# Mutating a minibinder against a DUF371 domain-containing protein

The target is a DUF371 domain-containing protein from Thermoprotei.

Target sequence: MFLNNFSYPLLRCLAIGVEGGGVCISWEFFKVRGHRNVKALHEKSLEFTKEDFLTERGDCIVGISSTKALRDFNQSFKELAGRSSSLIITLIVGMDGNYDVVVGRGREGLTYSDDVRIIIRRSDYVSGNTAAVRADKAARDLNRELVNYLRRDGSEALVIMLAVDLNCFRSPPLTPNLS

Starting binder: MRSFLPRLVDIMSEGAKELAKAWQKLGESDNWEKMEEAVEKVIEKFAKKLVEFLRSSGDVDDLYDELEEAIEDDED

Folding the sequences together gives this model.
């Protein structure tokens, strides 16, 4: 018996009726594991990593053994994240039902090239592992019930990220009547 | 009115709650492919709600302003 995954690439975007067919919203999701050393105390960033270890000094890491890093994200997401007009919204959903929402921004220069880490930053700092800048939360700002759950061995969370270009939703300027 | 960012967060929060419920119902199966399918359906649903919210707002510049205010308030 063969495994028949009828795997077409998931587009993970919406046709939203924008003239010209541009992509205005895309999403990705992946799974992470908690770890007893999750502290989530870092003031400036939060991070998910494909690595399967976390030391006590990893103050920004909130999930390990990630099933994706930035390089694995779909192309539509990567294109949207490179726009300063985009929001990058991250949902962290624990298996226990605790969750949090982090709102950040895209920026020119977010290459999504790193194959290990996903970092959401309060600053404007850009590198190949930067998923979003000017976020409203870093690790220390996360829901502490969620963090307590993620300190448990065997804990799991889903991470959902949406990139949405707000310029797609600007009101058009009023068009004068032709007379 | 400056209420756009809380409403955006409410949409995402409702999505997170729905995801948690869907995952809890399927999580003991260890069938990741079924979980991915269920998760995708929920994400598409609240992504559509987000699009509808943004289209109906008509002034996304207020949303930018609200986000910047929220970030500044959180910086100590």
């Amino acid at each position: 018996m063969f495994l028949n995954n009828f795997s077409y690439p998931l587009l993970r975007c919406l046709a939203i009726g924008v003239e010209g067919g541009g992509v205005c919203i895309s999403w990705e999701f992946f799974k992470v594991r908690g770890h007893r050393n999750v502290k989530a105390l870092h003031e400036k960033s939060l991070e998910f990593t494909k690595e399967d270890f976390l030391t006590e000094r990893g103050d920004c890491i909130v999930g390990i053994s990630s099933t994706k890093a930035l390089r694995d994200f779909n192309q539509s997401f990567k294109e949207l994240a490179g726009r300063s007009s985009s929001l990058i919204i991250t949902l962290i959903v624990g298996m226990d039902g605790n969750y949090d929402v982090v709102v950040g921004r895209g920026r020119e220069g977010l290459t999504y090239s790193d194959d290990v880490r996903i970092i959401i930053r309060r600053s404007d700092y850009v590198s190949g592992n930067t998923a979003a800048v000017r976020a409203d939360k870093a690790a220390r700002d996360l829901n502490r019930e969620l963090v307590n759950y993620l300190r448990r061995d065997g804990s799991e969370a889903l991470v959902i990220m949406l990139a949405v270009d707000l310029n797609c939703f600007r009101s058009p300027p009023l068009t004068p009547n032709l007379s | 009115m400056r209420s756009f960012l809380p409403r955006l967060v409410d949409i995402m929060s409702e999505g997170a709650k729905e995801l948690a419920k869907a995952w809890q119902k399927l999580g003991e199966s260890d069938n990741w492919e079924k979980m991915e399918e269920a998760v995708e359906k929920v994400i598409e649903k609240f992504a559509k709600k987000l699009v509808e919210f943004l289209r109906s707002s008509g002034d996304v510049d207020d949303l930018y302003d609200e986000l910047e205010e929220a970030i500044e308030d959180d910086e100590d």

All structures and binding effects here are computed, and only experiments could confirm them.

## 1. E36->K, K48->Q, E75->D

Mutating the starting binder with E36->K, K48->Q and E75->D is predicted to be harmless. K36 rests against target F29 as the glutamate did, suggesting that charge matters little there. Q48 gives up target L14, and D75 loses a faint contact with target R122. The starting binder remains the baseline.

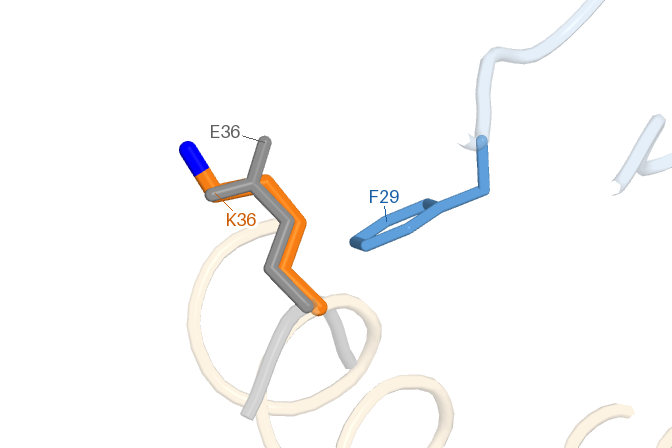
E36->K beside target F29, with the old side chain in gray, the new one in orange and the target in blue. Here and below, any dashes link polar atoms that lie close in one sampled model; the text follows the consensus of the predictions, so the two can differ.

## 2. A16->L, V39->R, E44->D

Together, A16->L, V39->R and E44->D are predicted to weaken binding severely. The original residues lie against target Y99, F29 and W27, respectively. The mutant cannot be placed reliably, so its contacts are unknown. Crowding at 16 or a buried charge at 39 is plausible, and the baseline stays.

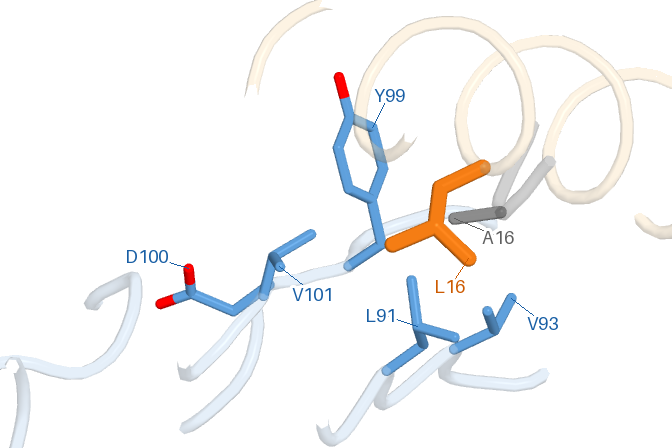
A16->L near target L91, V93, Y99 and V101.

## 3. E40->L, F46->E, R55->F

The mutant with E40->L, F46->E and R55->F is predicted to destabilize the complex greatly. L40 touches target F29 but cannot keep the salt bridge to target R12 or the hydrogen bond to target W27. E46 abandons target L91 and L162, hydrophobic strand residues poorly suited to a carboxylate. F55 keeps target F169 and adds L10, apparently too little compensation, and nothing is kept.

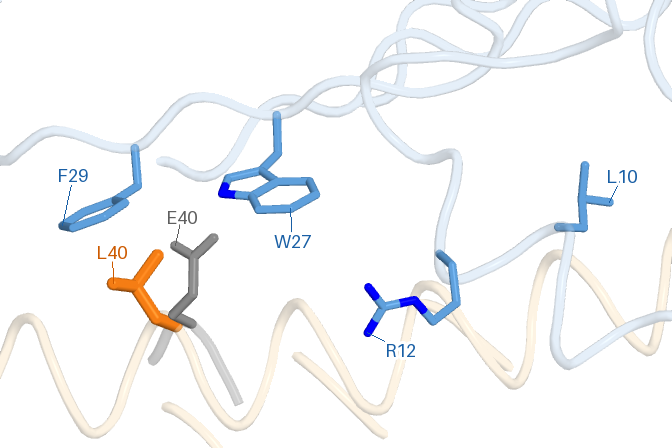
E40->L among target L10, R12, W27 and F29.

## 4. E40->D, E44->Q, F46->W

Combining E40->D, E44->Q and F46->W is predicted to be harmful. D40 preserves the bonds to target R12 and W27, and W46 still meets target L91 and L162. However, Q44 moves from target W27 to P9, while binder A47 and V51 lose target W27 and I25, respectively. Perhaps the second helix sits less snugly. The baseline is unchanged.

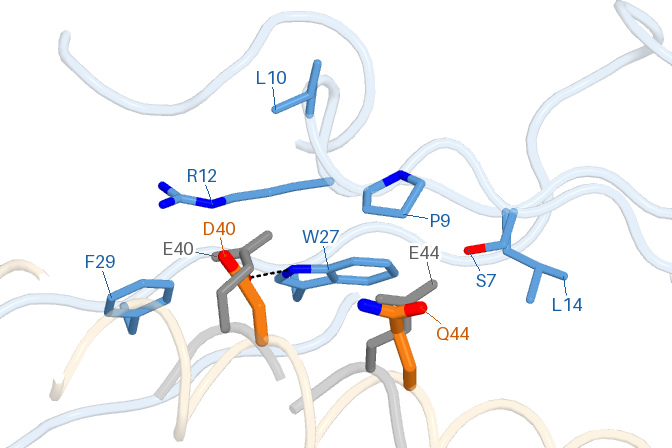
E40->D and E44->Q with target P9, R12, W27 and F29.

## 5. Q24->E, L50->P, E68->G

With Q24->E, L50->P and E68->G, binding is predicted to weaken sharply. E24 loses the hydrogen bond to the backbone of target M95, and G68 forfeits salt bridges to target R105 and R134. L50 only grazed the target, but a proline inside the second helix could distort it, which may explain why the binder shifts. These mutations are dropped.

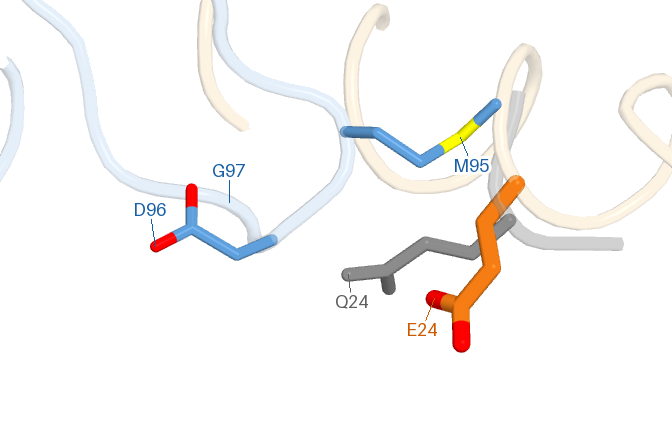
Q24->E beside target M95, D96 and G97.

## 6. W23->Q, E40->N, Y64->F

The set W23->Q, E40->N and Y64->F is predicted to strengthen binding. W23 lay across target G94, M95 and E156 to L158, whereas the slimmer Q23 hydrogen-bonds to the backbone of target V93, G94 and L158. An amide both donates and accepts hydrogen bonds, which suits exposed backbone.

N40 loses the salt bridge to target R12 but keeps the bond to W27 and touches F29. F64 trades a hydrogen bond to the target S85 backbone for added packing against S86 and L87. No single mutation can be credited, and all three enter the new baseline.

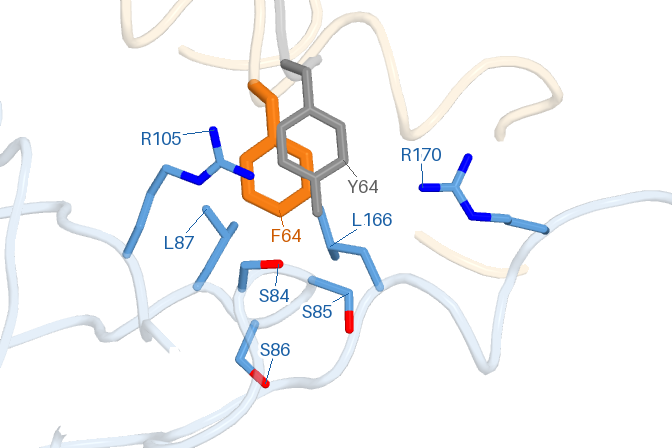
Y64->F among target S85, S86, L87, R105 and L166.

## 7. I43->L, F64->Y, D74->A

Introducing I43->L, F64->Y and D74->A is predicted to destabilize the complex. L43 holds target W27 and I160 but loses F29, so branching may matter here. Y64 regains the bond to target S85 at the expense of S86 and L87, and A74 removes a salt bridge to target R122. Any of these could contribute, and the baseline stands.

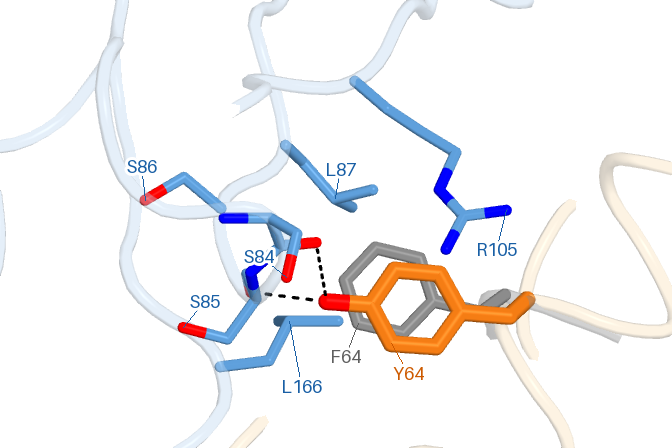
F64->Y with target S85, S86, L87 and L166.

## 8. K48->Q, V51->L, F64->Y

A mutant carrying K48->Q, V51->L and F64->Y is predicted to weaken binding. Q48 loses only a glancing contact with target L14 and was tolerated in mutant 1. L51 exchanges target I16 for L14 and I25 while keeping F169. Y64 again bonds to target S85 and leaves L87, making its hydroxyl a recurring suspect, though it is not tested alone. None is carried forward.

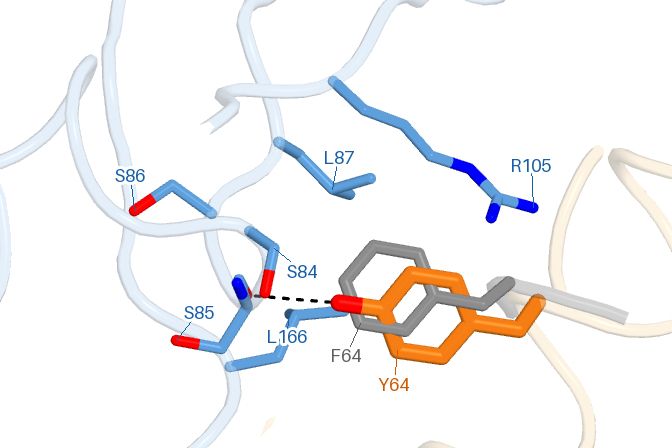
F64->Y near target S85, L87, R105 and L166.

## 9. L8->M, E36->Q, L67->E

The combination of L8->M, E36->Q and L67->E is predicted to be harmful. M8 keeps target I89 and adds L87 and V103, while Q36 stays on target F29. L67 covered target V103, G104, R105 and D136, but E67 makes no lasting contact despite the nearby arginines. That lost packing seems the likeliest cause, and the baseline is retained.

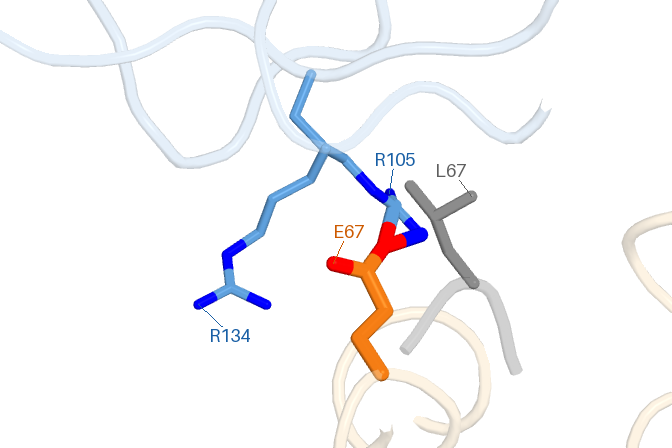
L67->E near target R105 and R134, with the old binder overlaid on the new pose.

## 10. M35->F, V60->P, L67->Y

Making M35->F, V60->P and L67->Y is predicted to stabilize the complex. M35 had no steady partner, whereas F35 reaches target K31 and L158. Y67 still packs against target V103 and R105 and adds hydrogen bonds to the backbone of V103 and R134. P60 keeps target L166 and R170 and sits at the start of the third helix, where proline is easily accommodated. The two new aromatic rings probably help, and all three mutations join the baseline.

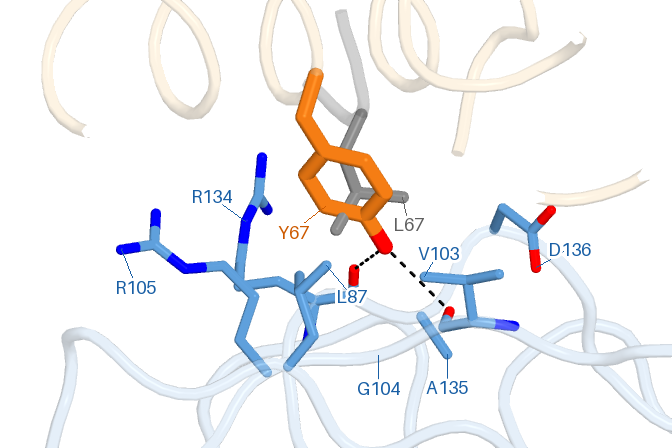
L67->Y among target V103, G104, R105, R134 and D136.

## 11. L8->I, F35->M, E68->D

Binding is predicted to weaken with L8->I, F35->M and E68->D. L8 sat against target I89 and V103, but I8 merely brushes L87 and I89. M35 lets go of target K31 and L158. D68 retains the salt bridges to target R105 and R134, so lost hydrophobic packing is the more likely explanation. The mutant is set aside.

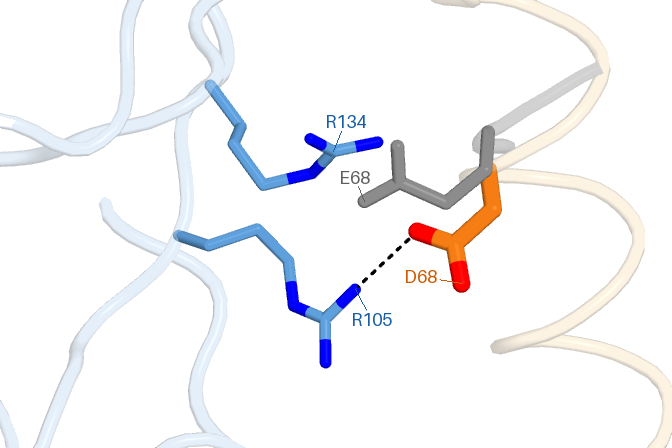
E68->D beside target R105 and R134.

## 12. M12->V, V51->T, D74->G

The mutations M12->V, V51->T and D74->G are predicted to leave binding about the same. V12 still reaches target I89, L91 and V101, so a smaller hydrophobic residue appears sufficient. T51, shaped much like valine, keeps target F169, and G74 loses only a marginal contact with target R122. The baseline does not change.

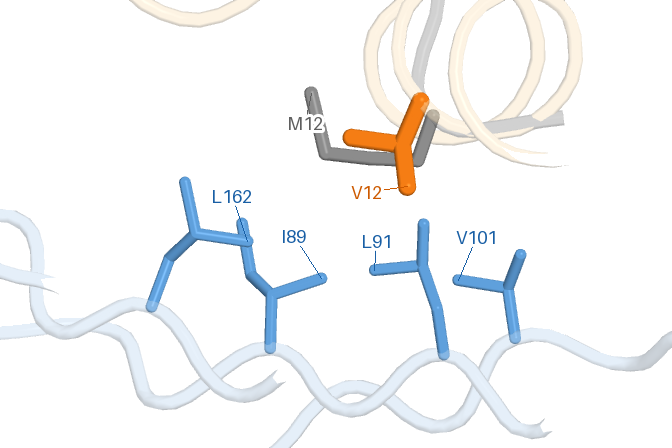
M12->V with target I89, L91, V101 and L162.

## 13. S13->Q, L19->A, E44->I

Applying S13->Q, L19->A and E44->I is predicted to be harmless. Q13 stays against target Y99, while A19 largely withdraws from target I160. I44 settles against target S7, P9 and W27, where the glutamate only skimmed W27. The gain and loss may cancel, or both may be minor. These mutations are not adopted.

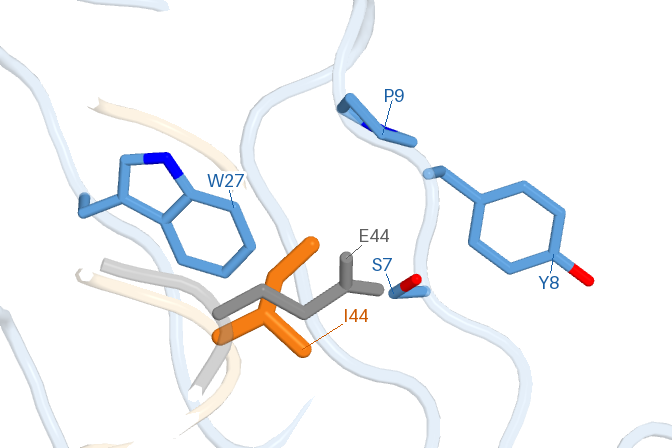
E44->I near target S7, Y8, P9 and W27.

## 14. L54->Y, R55->Y, D59->Q

Taken together, L54->Y, R55->Y and D59->Q are predicted to destabilize the complex. Y54 hydrogen-bonds to target R170 but loses V164, and Y55 keeps little of the packing against target F169. Q59 replaces a salt bridge to target R170 with hydrogen bonds to R170 and S171. The binder also shifts, shedding first-helix contacts with target L87, I89 and L91, which may outweigh the new bonds. The baseline holds.

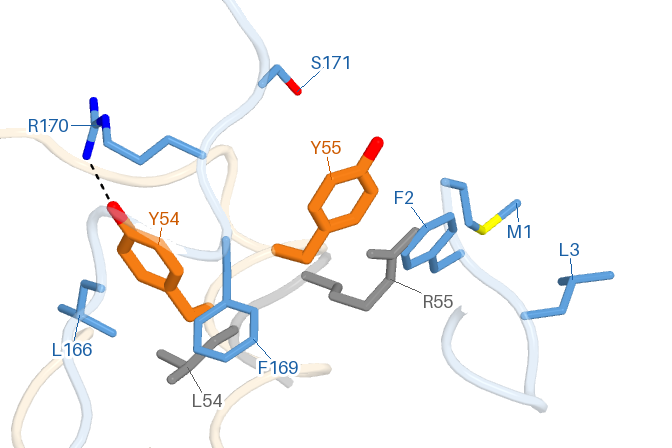
L54->Y and R55->Y with target L166, F169, R170 and S171.

## 15. A47->K, L50->Y, L54->H

The mutant bearing A47->K, L50->Y and L54->H is predicted to be very harmful. In the baseline, these positions meet a hydrophobic stretch formed by target W27, V164, L166 and F169. No trustworthy pose emerges for the mutant, so a poor fit of larger, more polar side chains is only an inference. It is discarded.

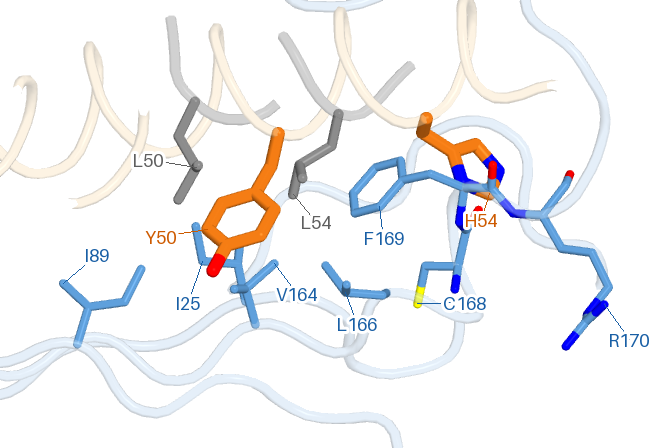
L50->Y and L54->H overlaid on the baseline pose, near target I25, V164, L166 and F169.

## 16. M12->L, D59->E, P60->Y

Substituting M12->L, D59->E and P60->Y is predicted to weaken binding. L12 keeps target I89 and V101 but misses L91, which both methionine and valine reached. E59 loses the salt bridge to target R170 despite keeping its charge, and Y60 also leaves R170 while bonding to the backbone of target L166. Either region could be responsible, and nothing carries forward.

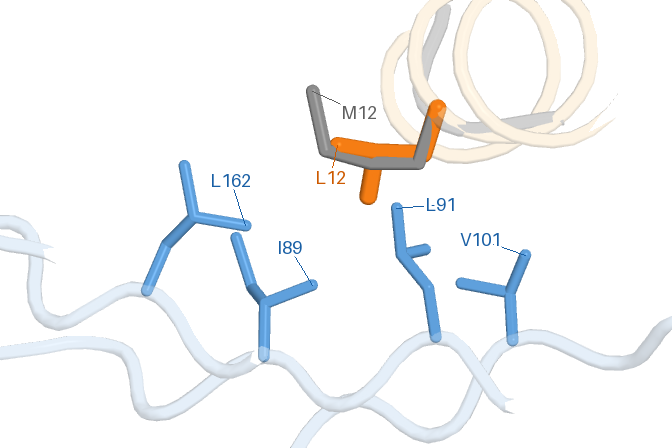
M12->L among target I89, L91, V101 and L162.

## 17. F35->M, R55->I, D76->L

With F35->M, R55->I and D76->L, the complex is predicted to be less stable. I55 keeps target F169, and position 76 has no steady contact before or after. M35 again loses target K31 and L158, echoing mutant 11, although binder L63 and F64 also slip off target L166 and L87, respectively. The baseline stays.

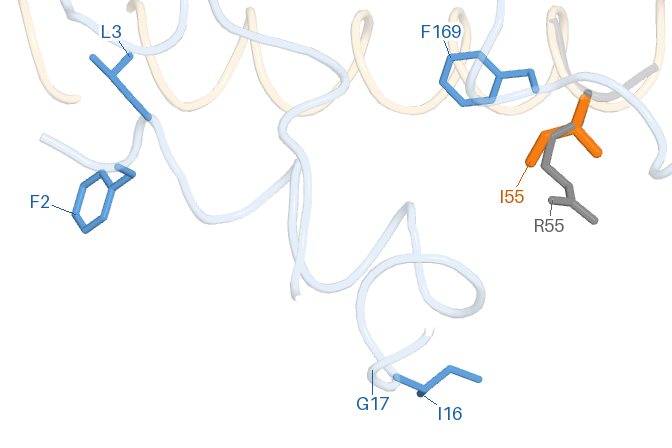
R55->I near target F2, L3, I16 and F169.

## The best design and what this target wants

Mutant 10 is the best overall and is predicted to bind far better than the starting binder. It carries W23->Q, M35->F, E40->N, V60->P, Y64->F and L67->Y.

Final binder: MRSFLPRLVDIMSEGAKELAKAQQKLGESDNWEKFEEAVNKVIEKFAKKLVEFLRSSGDPDDLFDEYEEAIEDDED

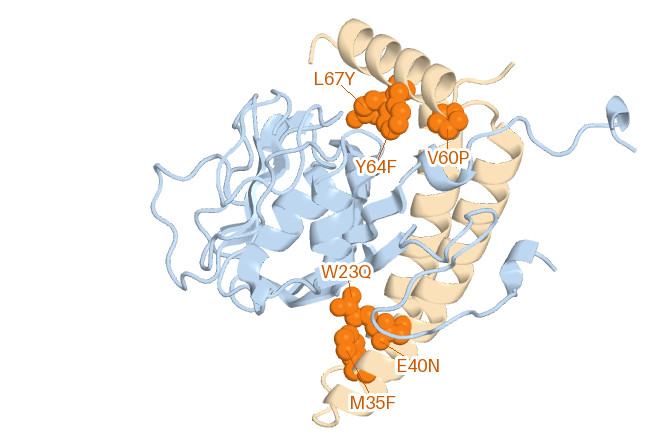
The final complex, with the target in pale blue, the binder in pale orange and the mutated side chains as orange spheres.

The predictions favor a hydrophobic helical face laid across the target's strands. Binder L8, M12 and A16 cover target I89, L91, Y99 and V101. Binder V39, I43, F46 and A47 cover target W27, F29, I160 and L162, and binder L50 and L54 continue onto V164 and F169.

Because mutations came in groups, individual preferences are inferences. The models favor phenylalanine at binder positions 35 and 64, tyrosine at 67 and glutamine at 23 to bond with target backbone, and a hydrogen-bonding partner for target W27 at 40. Acidic residues at binder positions 59, 61 and 68 complement target R170, R105 and R134. Binder positions 13 and 36 appear more forgiving.

The predictions argue against charges at binder positions 39, 46, 47 and 67, extra bulk at 16, polar rings at 50 and 54, and proline within the second helix. They also disfavor new hydrogen bonds at 54, 60 or 64 that come at the cost of existing packing.